User: The target is the Rpn family recombination-promoting nuclease/putative transposase from Faecalibacillus intestinalis.

Target sequence: MEPLNKLTADGACRIVFSNDVSFASFYNAAIFEGKQIIHPDRLVRYENDISFIINDSKRAEDKKRRRDIVVKSDINGIYCILGIEHQSSIDETMVIRCGIYEMLEYLKQAENKEYKRLVPQIIVVLYTGPKKWNGPVKLSDYFEIPEELKKYLNDWKIILVDVKEMDTSKIKDEQTRYFIEAIQAMYKGSYEDLKRLKRMKKENFLYAA

Starting minibinder: MSEEEELTEEEEEAIEARLEELKSEFFSLFIRIYEVDKRIRRAGPNASPEDQAEFDELMRELGETLAEIKRLRQ

Modelled complex:
Amino acid sequence: MEPLNKLTADGACRIVFSNDVSFASFYNAAIFEGKQIIHPDRLVRYENDISFIINDSKRAEDKKRRRDIVVKSDINGIYCILGIEHQSSIDETMVIRCGIYEMLEYLKQAENKEYKRLVPQIIVVLYTGPKKWNGPVKLSDYFEIPEELKKYLNDWKIILVDVKEMDTSKIKDEQTRYFIEAIQAMYKGSYEDLKRLKRMKKENFLYAA
Amino acid sequence: MSEEEELTEEEEEAIEARLEELKSEFFSLFIRIYEVDKRIRRAGPNASPEDQAEFDELMRELGETLAEIKRLRQ
């Protein structure tokens, strides 16, 4: 067994959510209010090949990988593509990047003569960073728009799930629930810590719980 | 006491670096626990005492890591 003494949040999330039970349990809690819509035994991995379309060397490096966990979910006989995009920090361009990736995937499908209809897709942005997310969550967050034009704007939105705010009682799988709860415990009082930095100096890290 | 209870920039950097180390340790410990737990669950009644002991030790280490993170944030 190789030691894992430098694992990042991104690496941990990728390992956990590559498990079908964990993926389904997370999605059901985050998107479907705990209803069991996504079933682990119906998940099919979908190849993530956006690198040939985006040609973004930063994404090829590892800072942030287009996650790749894409599943078929039989909802009323309709297959859907579902994905998780992990973020450990606030990315001001996230709305735009998700929009590009989703539209390029639809374009790839539309150009494939074997598709009769597009397969709908949903991407959830899983944010595990310490700060409250204060970046854009919809396209209209990037600009002011004249009132006369508002009704014509396709106001692209992301689905943002801040791990710190998840209701873990909705997560059915024990290992997945524990993962989220442990991350929440790690960040417990993070905003309170900003107020307490002065006191922490006085304690000199000698305090043992 | 000279009072500005404001942390210096250098002291803030040291705390942040330590928290990043502990966060990395936390994720590493959690994944090790996750893998050991899978072995235990897969083995069922035949789970080895060695795997149980490893799980228990890793859980203790995770608890210590969380306690230190909490202490640094108080």
């Amino acid at each position: 067994m190789e030691p894992l003494n430098k694992l990042t949040a991104d690496g941990a999330c990728r390992i956990v959510f590559s498990n079908d039970v964990s993926f389904a349990s997370f999605y059901n809690a985050a998107i479907f209010e705990g209803k069991q819509i996504i079933h682990p035994d119906r998940l099919v991995r979908y190849e993530n090949d956006i690198s040939f379309i985006i040609n973004d060397s930063k994404r090829a490096e590892d800072k942030k990988r287009r996650r790749d966990i894409v599943v078929k979910s039989d909802i009323n006989g309709i297959y859907c593509i579902l994905g998780i995009e992990h973020q450990s920090s606030i990315d001001e361009t996230m709305v735009i990047r998700c929009g590009i990736y989703e539209m390029l995937e639809y374009l790839k499908q539309a150009e494939n003569k074997e598709y009769k209809r597009l397969v709908p897709q949903i991407i959830v942005v899983l944010y595990t960073g310490p700060k409250k997310w204060n970046g854009p969550v919809k396209l209209s967050d990037y600009f002011e728009i004249p009132e006369e034009l508002k009704k014509y704007l396709n106001d692209w939105k992301i689905i943002l799930v801040d791990v710190k705010e998840m209701d873990t009682s909705k997560i059915k799988d024990e290992q997945t629930r524990y993962f989220i709860e442990a991350i929440q415990a790690m960040y417990k009082g993070s905003y309170e810590d900003l107020k307490r930095l002065k006191r922490m100096k006085k304690e000199n890290f000698l305090y043992a719980a | 006491m000279s009072e500005e209870e404001e942390l210096t920039e250098e002291e803030e950097e040291a705390i942040e670096a330590r928290l990043e180390e502990l966060k990395s340790e936390f994720f590493s410990l959690f994944i090790r626990i996750y893998e050991v737990d899978k072995r235990i669950r897969r083995a069922g009644p035949n789970a080895s005492p060695e795997d149980q002991a490893e799980f228990d030790e890793l859980m203790r280490e995770l608890g210590e890591t969380l306690a230190e993170i909490k202490r640094l944030r108080q």

Reply: The structures and binding effects discussed here are model predictions, so experiments could tell a different story.

User: What do I15T and F27Y do to the binder?

Reply: Predicted binding is stronger, and this becomes the working design. In the first helix, Tyr27 keeps the old phenylalanine's place against target Leu7, Thr8, Ala9, Ala12, Ile183 and Met186, though it leaves Phe179. Binder position 15 makes no lasting contact either way. Tyrosine is the likelier contributor, but the contacts don't explain the gain.

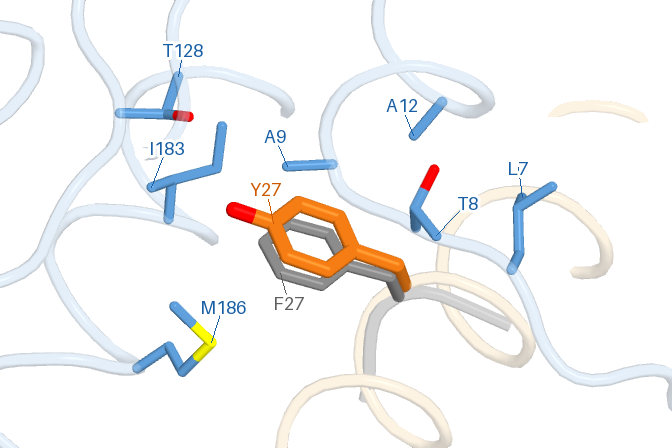
F27Y near target Leu7, Ala12, Ile183 and Met186, with the old binder overlaid on the new pose, the old side chain gray, the new one orange and target residues blue. Only one of the repeated predictions is pictured each time, with dashes for its possible hydrogen bonds; the text goes by what most predictions agree on, which may be fewer bonds.

User: What about reverting with Y27F and adding R42A?

Reply: Computed binding goes down. Phe27 touches the same target residues as tyrosine, and binder position 42 stays off the interface, while binder Ser28 loses target Leu4. Together with the previous variant, this suggests that tyrosine suits the site better, although R42A could contribute.

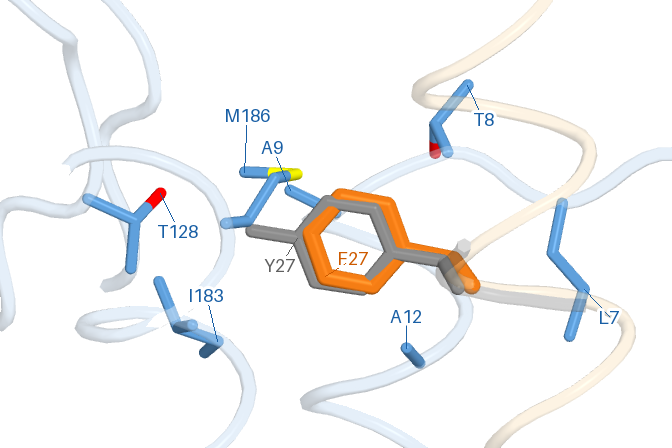
Y27F beside target Leu7, Ala9, Ala12, Ile183 and Met186.

User: How does a variant with K23L, S28L and D37H fare?

Reply: Predicted affinity is much lower. Binder Leu23 still meets target Met186, but Leu28 trades serine's hydrogen bonds to the backbone of target Asn5 and Leu7 for nonpolar contact. His37 keeps a hydrogen bond to target Gln175 and touches Phe205, yet loses the bond to Asn204. The missing polar links may account for the drop.

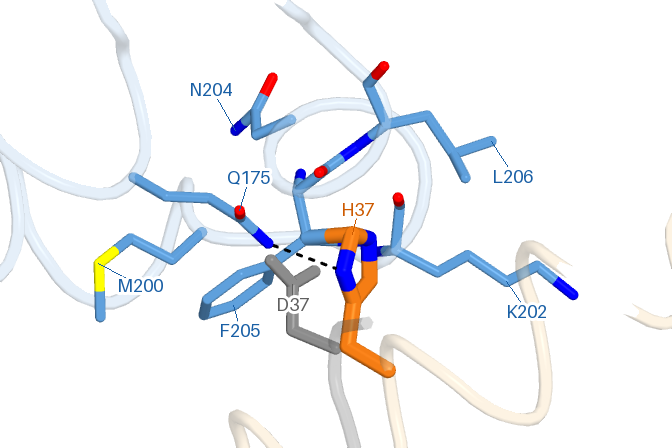
D37H with target Gln175, Asn204 and Phe205.

User: And S24L, V36K and F55Y?

Reply: Predicted binding is about the same, so the working design stays. Leu24 rests against target Lys6 and Thr8, and the hydrogen bonds from binder positions 24 and 28 to the target's Leu7 backbone disappear. Those bonds therefore seem dispensable in this setting. Binder position 36 remains out of contact, and Tyr55 keeps target Lys201 but leaves Met200.

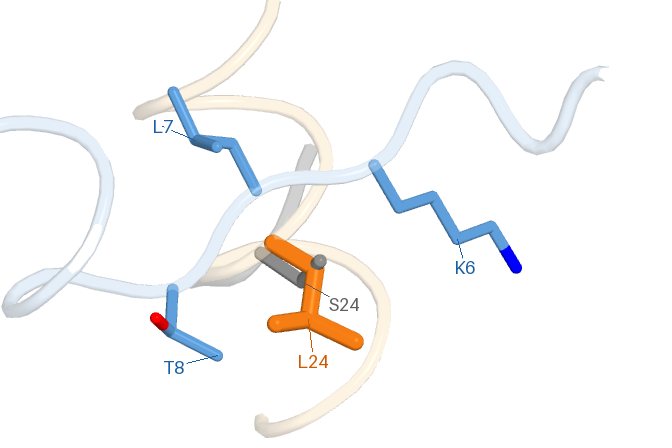
S24L alongside target Lys6, Leu7 and Thr8.

User: What happens with F26L and R39K?

Reply: Computed binding goes down sharply, and the complex has no reliable predicted arrangement. Binder Phe26 lies against target Ala182, Ile183 and Met186 in the working design, whereas Arg39 has no stable partner. Leucine may be too small to replace a ring on that nonpolar patch, though it is not tested alone.

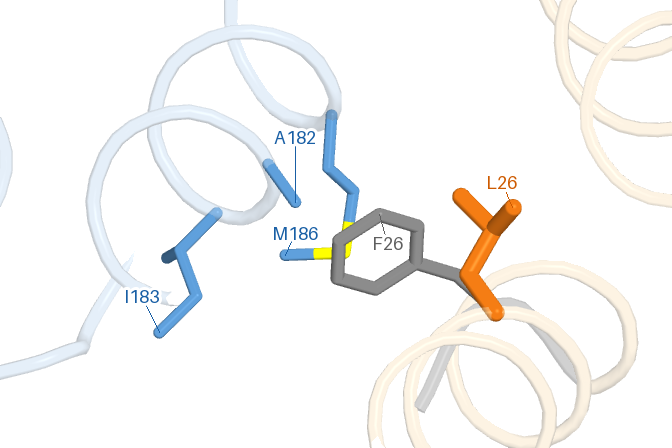
F26L near target Ala182, Ile183 and Met186.

User: What if the binder carries I31V, I40R and R41M?

Reply: This variant has weaker predicted binding. The shorter Val31 still reaches target Leu7, Ala12 and Ile15, and Arg40 only grazes Phe205. The clearest change is at binder position 41, where uncharged methionine gives up arginine's salt bridge to target Glu174 and just brushes Gln175. That is a plausible cause.

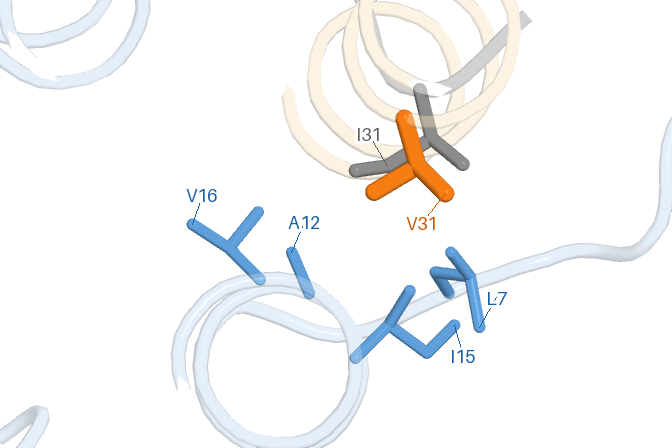
I31V among target Leu7, Ala12, Ile15 and Val16.

User: How about D37H with R73W?

Reply: Predicted affinity is lower. His37 again keeps its hydrogen bond to target Gln175 and loses the one to Asn204, this time touching Met200. Near the end of the binder's second helix, Trp73 leans on target Met186 and Tyr187 but lacks arginine's hydrogen bonds to their backbone. Either loss could matter.

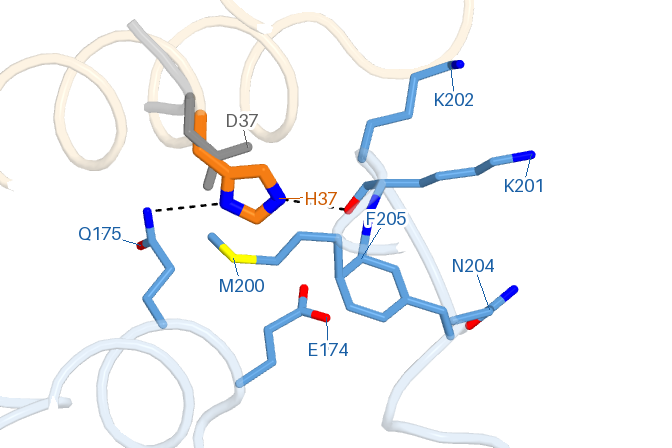
D37H near target Gln175, Met200 and Asn204.

User: What comes of S24E, S28Q and I31W?

Reply: Predicted binding is far weaker, with no dependable placement of the binder. The original serines hydrogen-bond to the target's backbone around Leu7, while binder Ile31 fits against target Leu7, Ala12 and Ile15. All the replacements are larger, so crowding along this stretch is a reasonable guess.

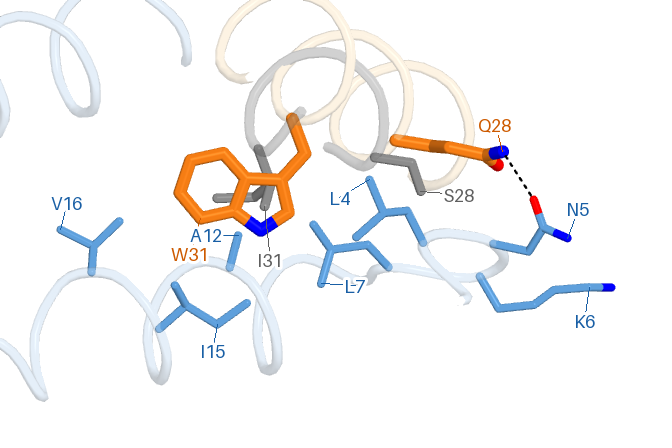
I31W and S28Q near target Leu4, Asn5, Leu7, Ala12 and Ile15.

User: Do F30V and K38Y change anything?

Reply: Computed binding is essentially unchanged, although the binder shifts on the target. Val30 retains the ring's contacts with target Tyr178, Phe179 and Ala182, and Tyr38 skims Gln175 as lysine does. Position 30 apparently tolerates a smaller nonpolar side chain. Neither substitution is kept.

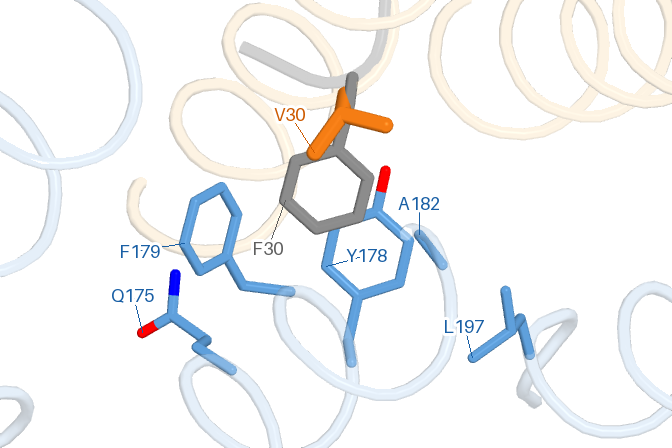
F30V beside target Tyr178, Phe179 and Ala182.

User: What is the effect of S24V, R41S and R73W?

Reply: Computed binding goes down. Val24 exchanges its hydrogen bond to target Leu7 for contact with Lys6. Ser41 loses the salt bridge to target Glu174, and Trp73 again forfeits the backbone bonds to Met186 and Tyr187. Binder Lys23 also leaves target Met186, while Asp37 and Ile40 gain contacts. Since an earlier variant tolerates losing Ser24, the arginines are the likelier explanation.

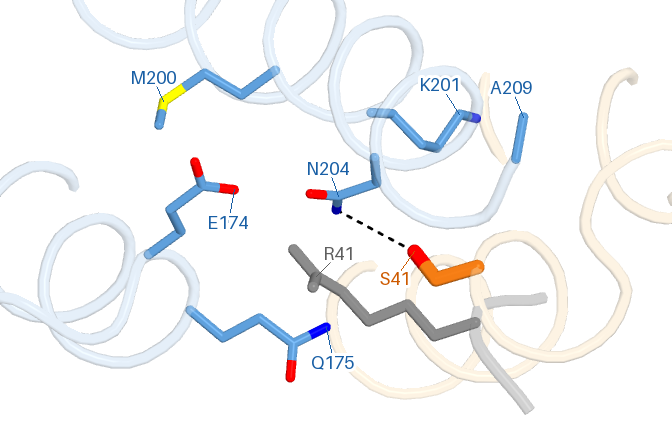
R41S near target Glu174, Gln175 and Asn204.

User: And S28T, G63I and A67M together?

Reply: Predicted affinity is higher, and all three enter the working design. Thr28 preserves the hydrogen bond to the target's Leu7 backbone, though it loses Leu4 and Asn5. In the second helix, Gly63 scarcely reaches target Leu194, whereas Ile63 sits against Tyr191. Met67 has no consistent contact here. The added nonpolar surface at 63 may be what helps, but no variant isolates it.

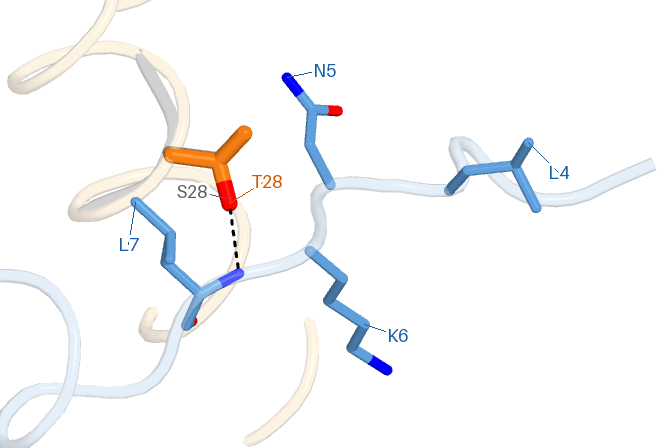
S28T alongside target Leu4, Asn5, Lys6 and Leu7.

User: What do R32Q and E35Y do?

Reply: They leave predicted binding about level and are not kept. Gln32 and Tyr35, whose predecessors have little or no target contact, both meet target Leu4, as does binder Ile31. Binder Lys38 gains a hydrogen bond to target Gln175 while Tyr34 loses one. Covering more of the target's N-terminal loop seems to offer little.

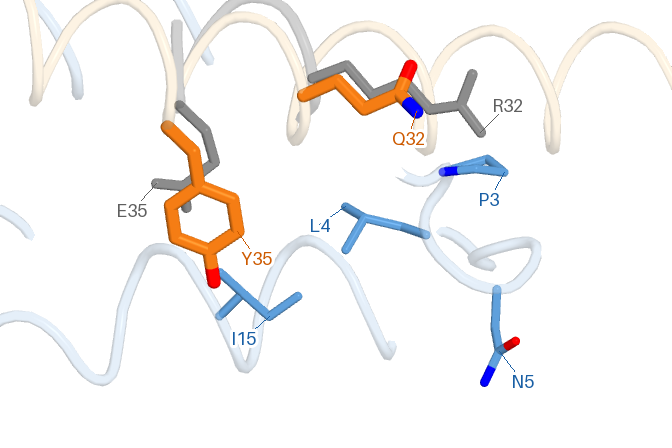
R32Q and E35Y near target Pro3, Leu4 and Ile15.

User: How do F55W, I63W and L66E fare?

Reply: Predicted affinity is far lower. The binder moves, with Trp55 leaving target Lys198 and Met200, and Trp63 swapping Tyr191 for Met200. Glu66 loses leucine's contacts with target Met186 and Leu194, and binder Lys23 and Arg73 lose links to Met186 too. A charge facing that nonpolar patch is probably unfavorable, and the bulky tryptophans may add to the disruption.

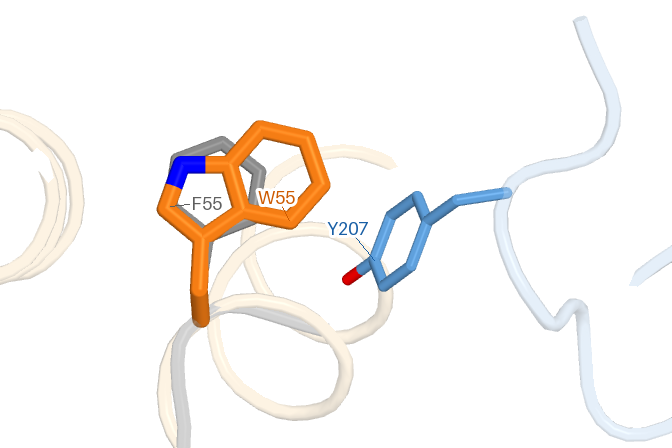
F55W with target Tyr207, the old binder overlaid on the new pose.

User: What about F26Y and T28A?

Reply: Computed binding holds roughly steady, and the working design stands. Tyr26 stays against target Ala182 and Met186, leaving Ile183 but adding a hydrogen bond to the Ala182 backbone. Ala28 loses the bond to target Leu7 and nestles against Leu4, Asn5 and Lys6, while the backbone of binder Ser24 bonds to Leu7. This suggests that small size matters more than a hydroxyl at 28.

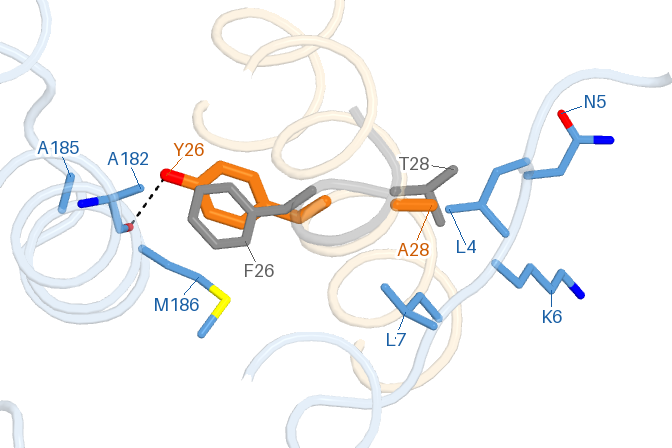
F26Y and T28A with target Leu4, Asn5, Lys6, Leu7, Ala182 and Met186.

User: What happens with Y27I and R41P?

Reply: Predicted binding is much weaker, and no trustworthy bound arrangement emerges. Isoleucine replaces a ring that spans target Thr8, Ala9, Ala12, Phe179, Ile183 and Met186. Proline removes the side chain that pairs with target Glu174, and it also tends to disrupt helices. Either could be enough.

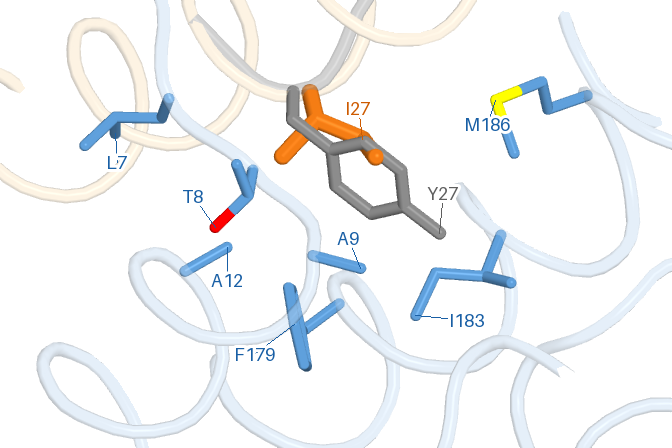
Y27I near target Ala9, Ala12, Phe179, Ile183 and Met186.

User: And F30Y with M59F?

Reply: Computed binding goes up, and both join the working design. Tyr30 keeps target Phe179 and Ala182, trades Tyr178 for Lys201, and hydrogen-bonds to the Phe179 backbone. Phe59 extends methionine's contact with target Lys198 to Leu197 and Lys201. Binder Asp37 also gains a salt bridge to Lys201, while a few contacts elsewhere are lost, including binder Phe26 with target Ile183. The new hydroxyl and the broader ring may both contribute.

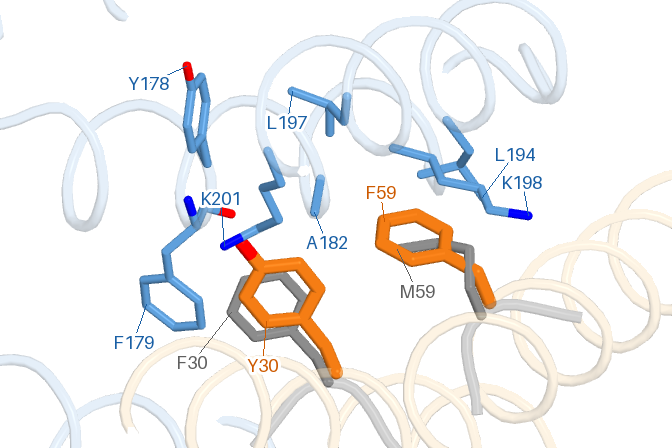
F30Y and M59F among target Phe179, Ala182, Leu197, Lys198 and Lys201.

User: What does R32Q do alongside R60D?

Reply: Predicted affinity hardly changes, so neither is kept. Gln32 settles against target Leu4, which arginine only brushes. Asp60 forms a salt bridge with target Lys198, where Arg60 has no lasting contact. However, binder Tyr30, Ile33 and Phe59 all lose target Lys201, which may offset the new pairing.

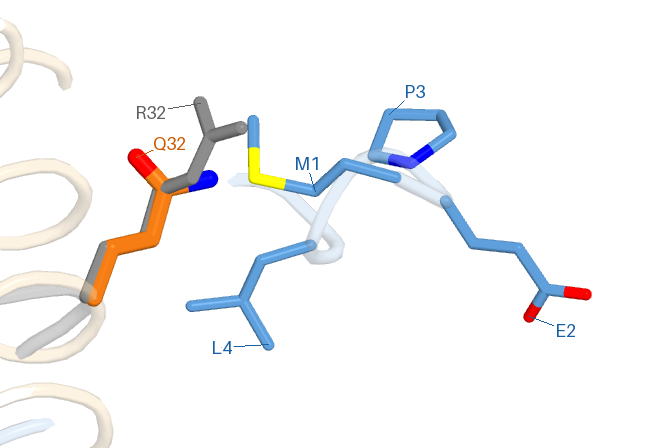
R32Q near target Met1, Pro3 and Leu4.

User: Which design comes out best, and what does this target want from a binder?

Reply: The best carries I15T, F27Y, S28T, F30Y, M59F, I63 in place of glycine (G63I) and A67M. Its predicted binding is far stronger than the starting binder's, and its interface is modelled with confidence.

Final sequence: MSEEEELTEEEEEATEARLEELKSEFYTLYIRIYEVDKRIRRAGPNASPEDQAEFDELFRELIETLMEIKRLRQ

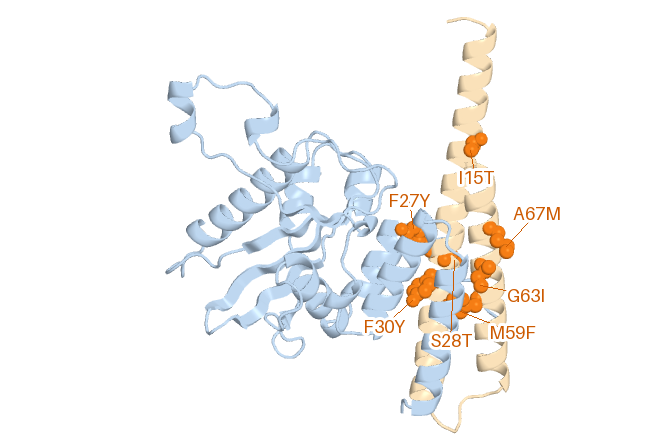
The whole final complex, with the target pale blue, the binder pale orange and side chains that differ from the start as orange spheres.

Because the substitutions come in groups, the preferences of individual positions remain inferences. On the first helix, the predictions favor aromatic rings at binder positions 26 and 27 around target Met186, with phenylalanine or tyrosine at 26 and preferably tyrosine at 27. They also favor Tyr30, which bonds to the target's Phe179 backbone, although valine appears tolerated there. Ile31 suits the patch formed by target Leu7, Ala12 and Ile15, and position 28 does best with a small side chain beside the target's N-terminal loop.

On the second helix, the predictions favor nonpolar side chains. Phe59 lies against target Leu197, Lys198 and Lys201, Ile63 against Tyr191 and Leu194, and Leu66 against Met186 and Leu194. They also favor keeping binder Asp37, which links to target Gln175 and Lys201, and Arg41 and Arg73. The arginines' roles are less certain, since neither retains its earlier polar contacts in the final model.

The predictions argue against non-aromatic replacements at 26 or 27, bulk at 28 or 31, histidine at 37, proline in the first helix, tryptophan at 55, 63 or 73, and a charge at 66. Extra contacts with target Leu4 or an added salt bridge at 60 bring no clear computed gain.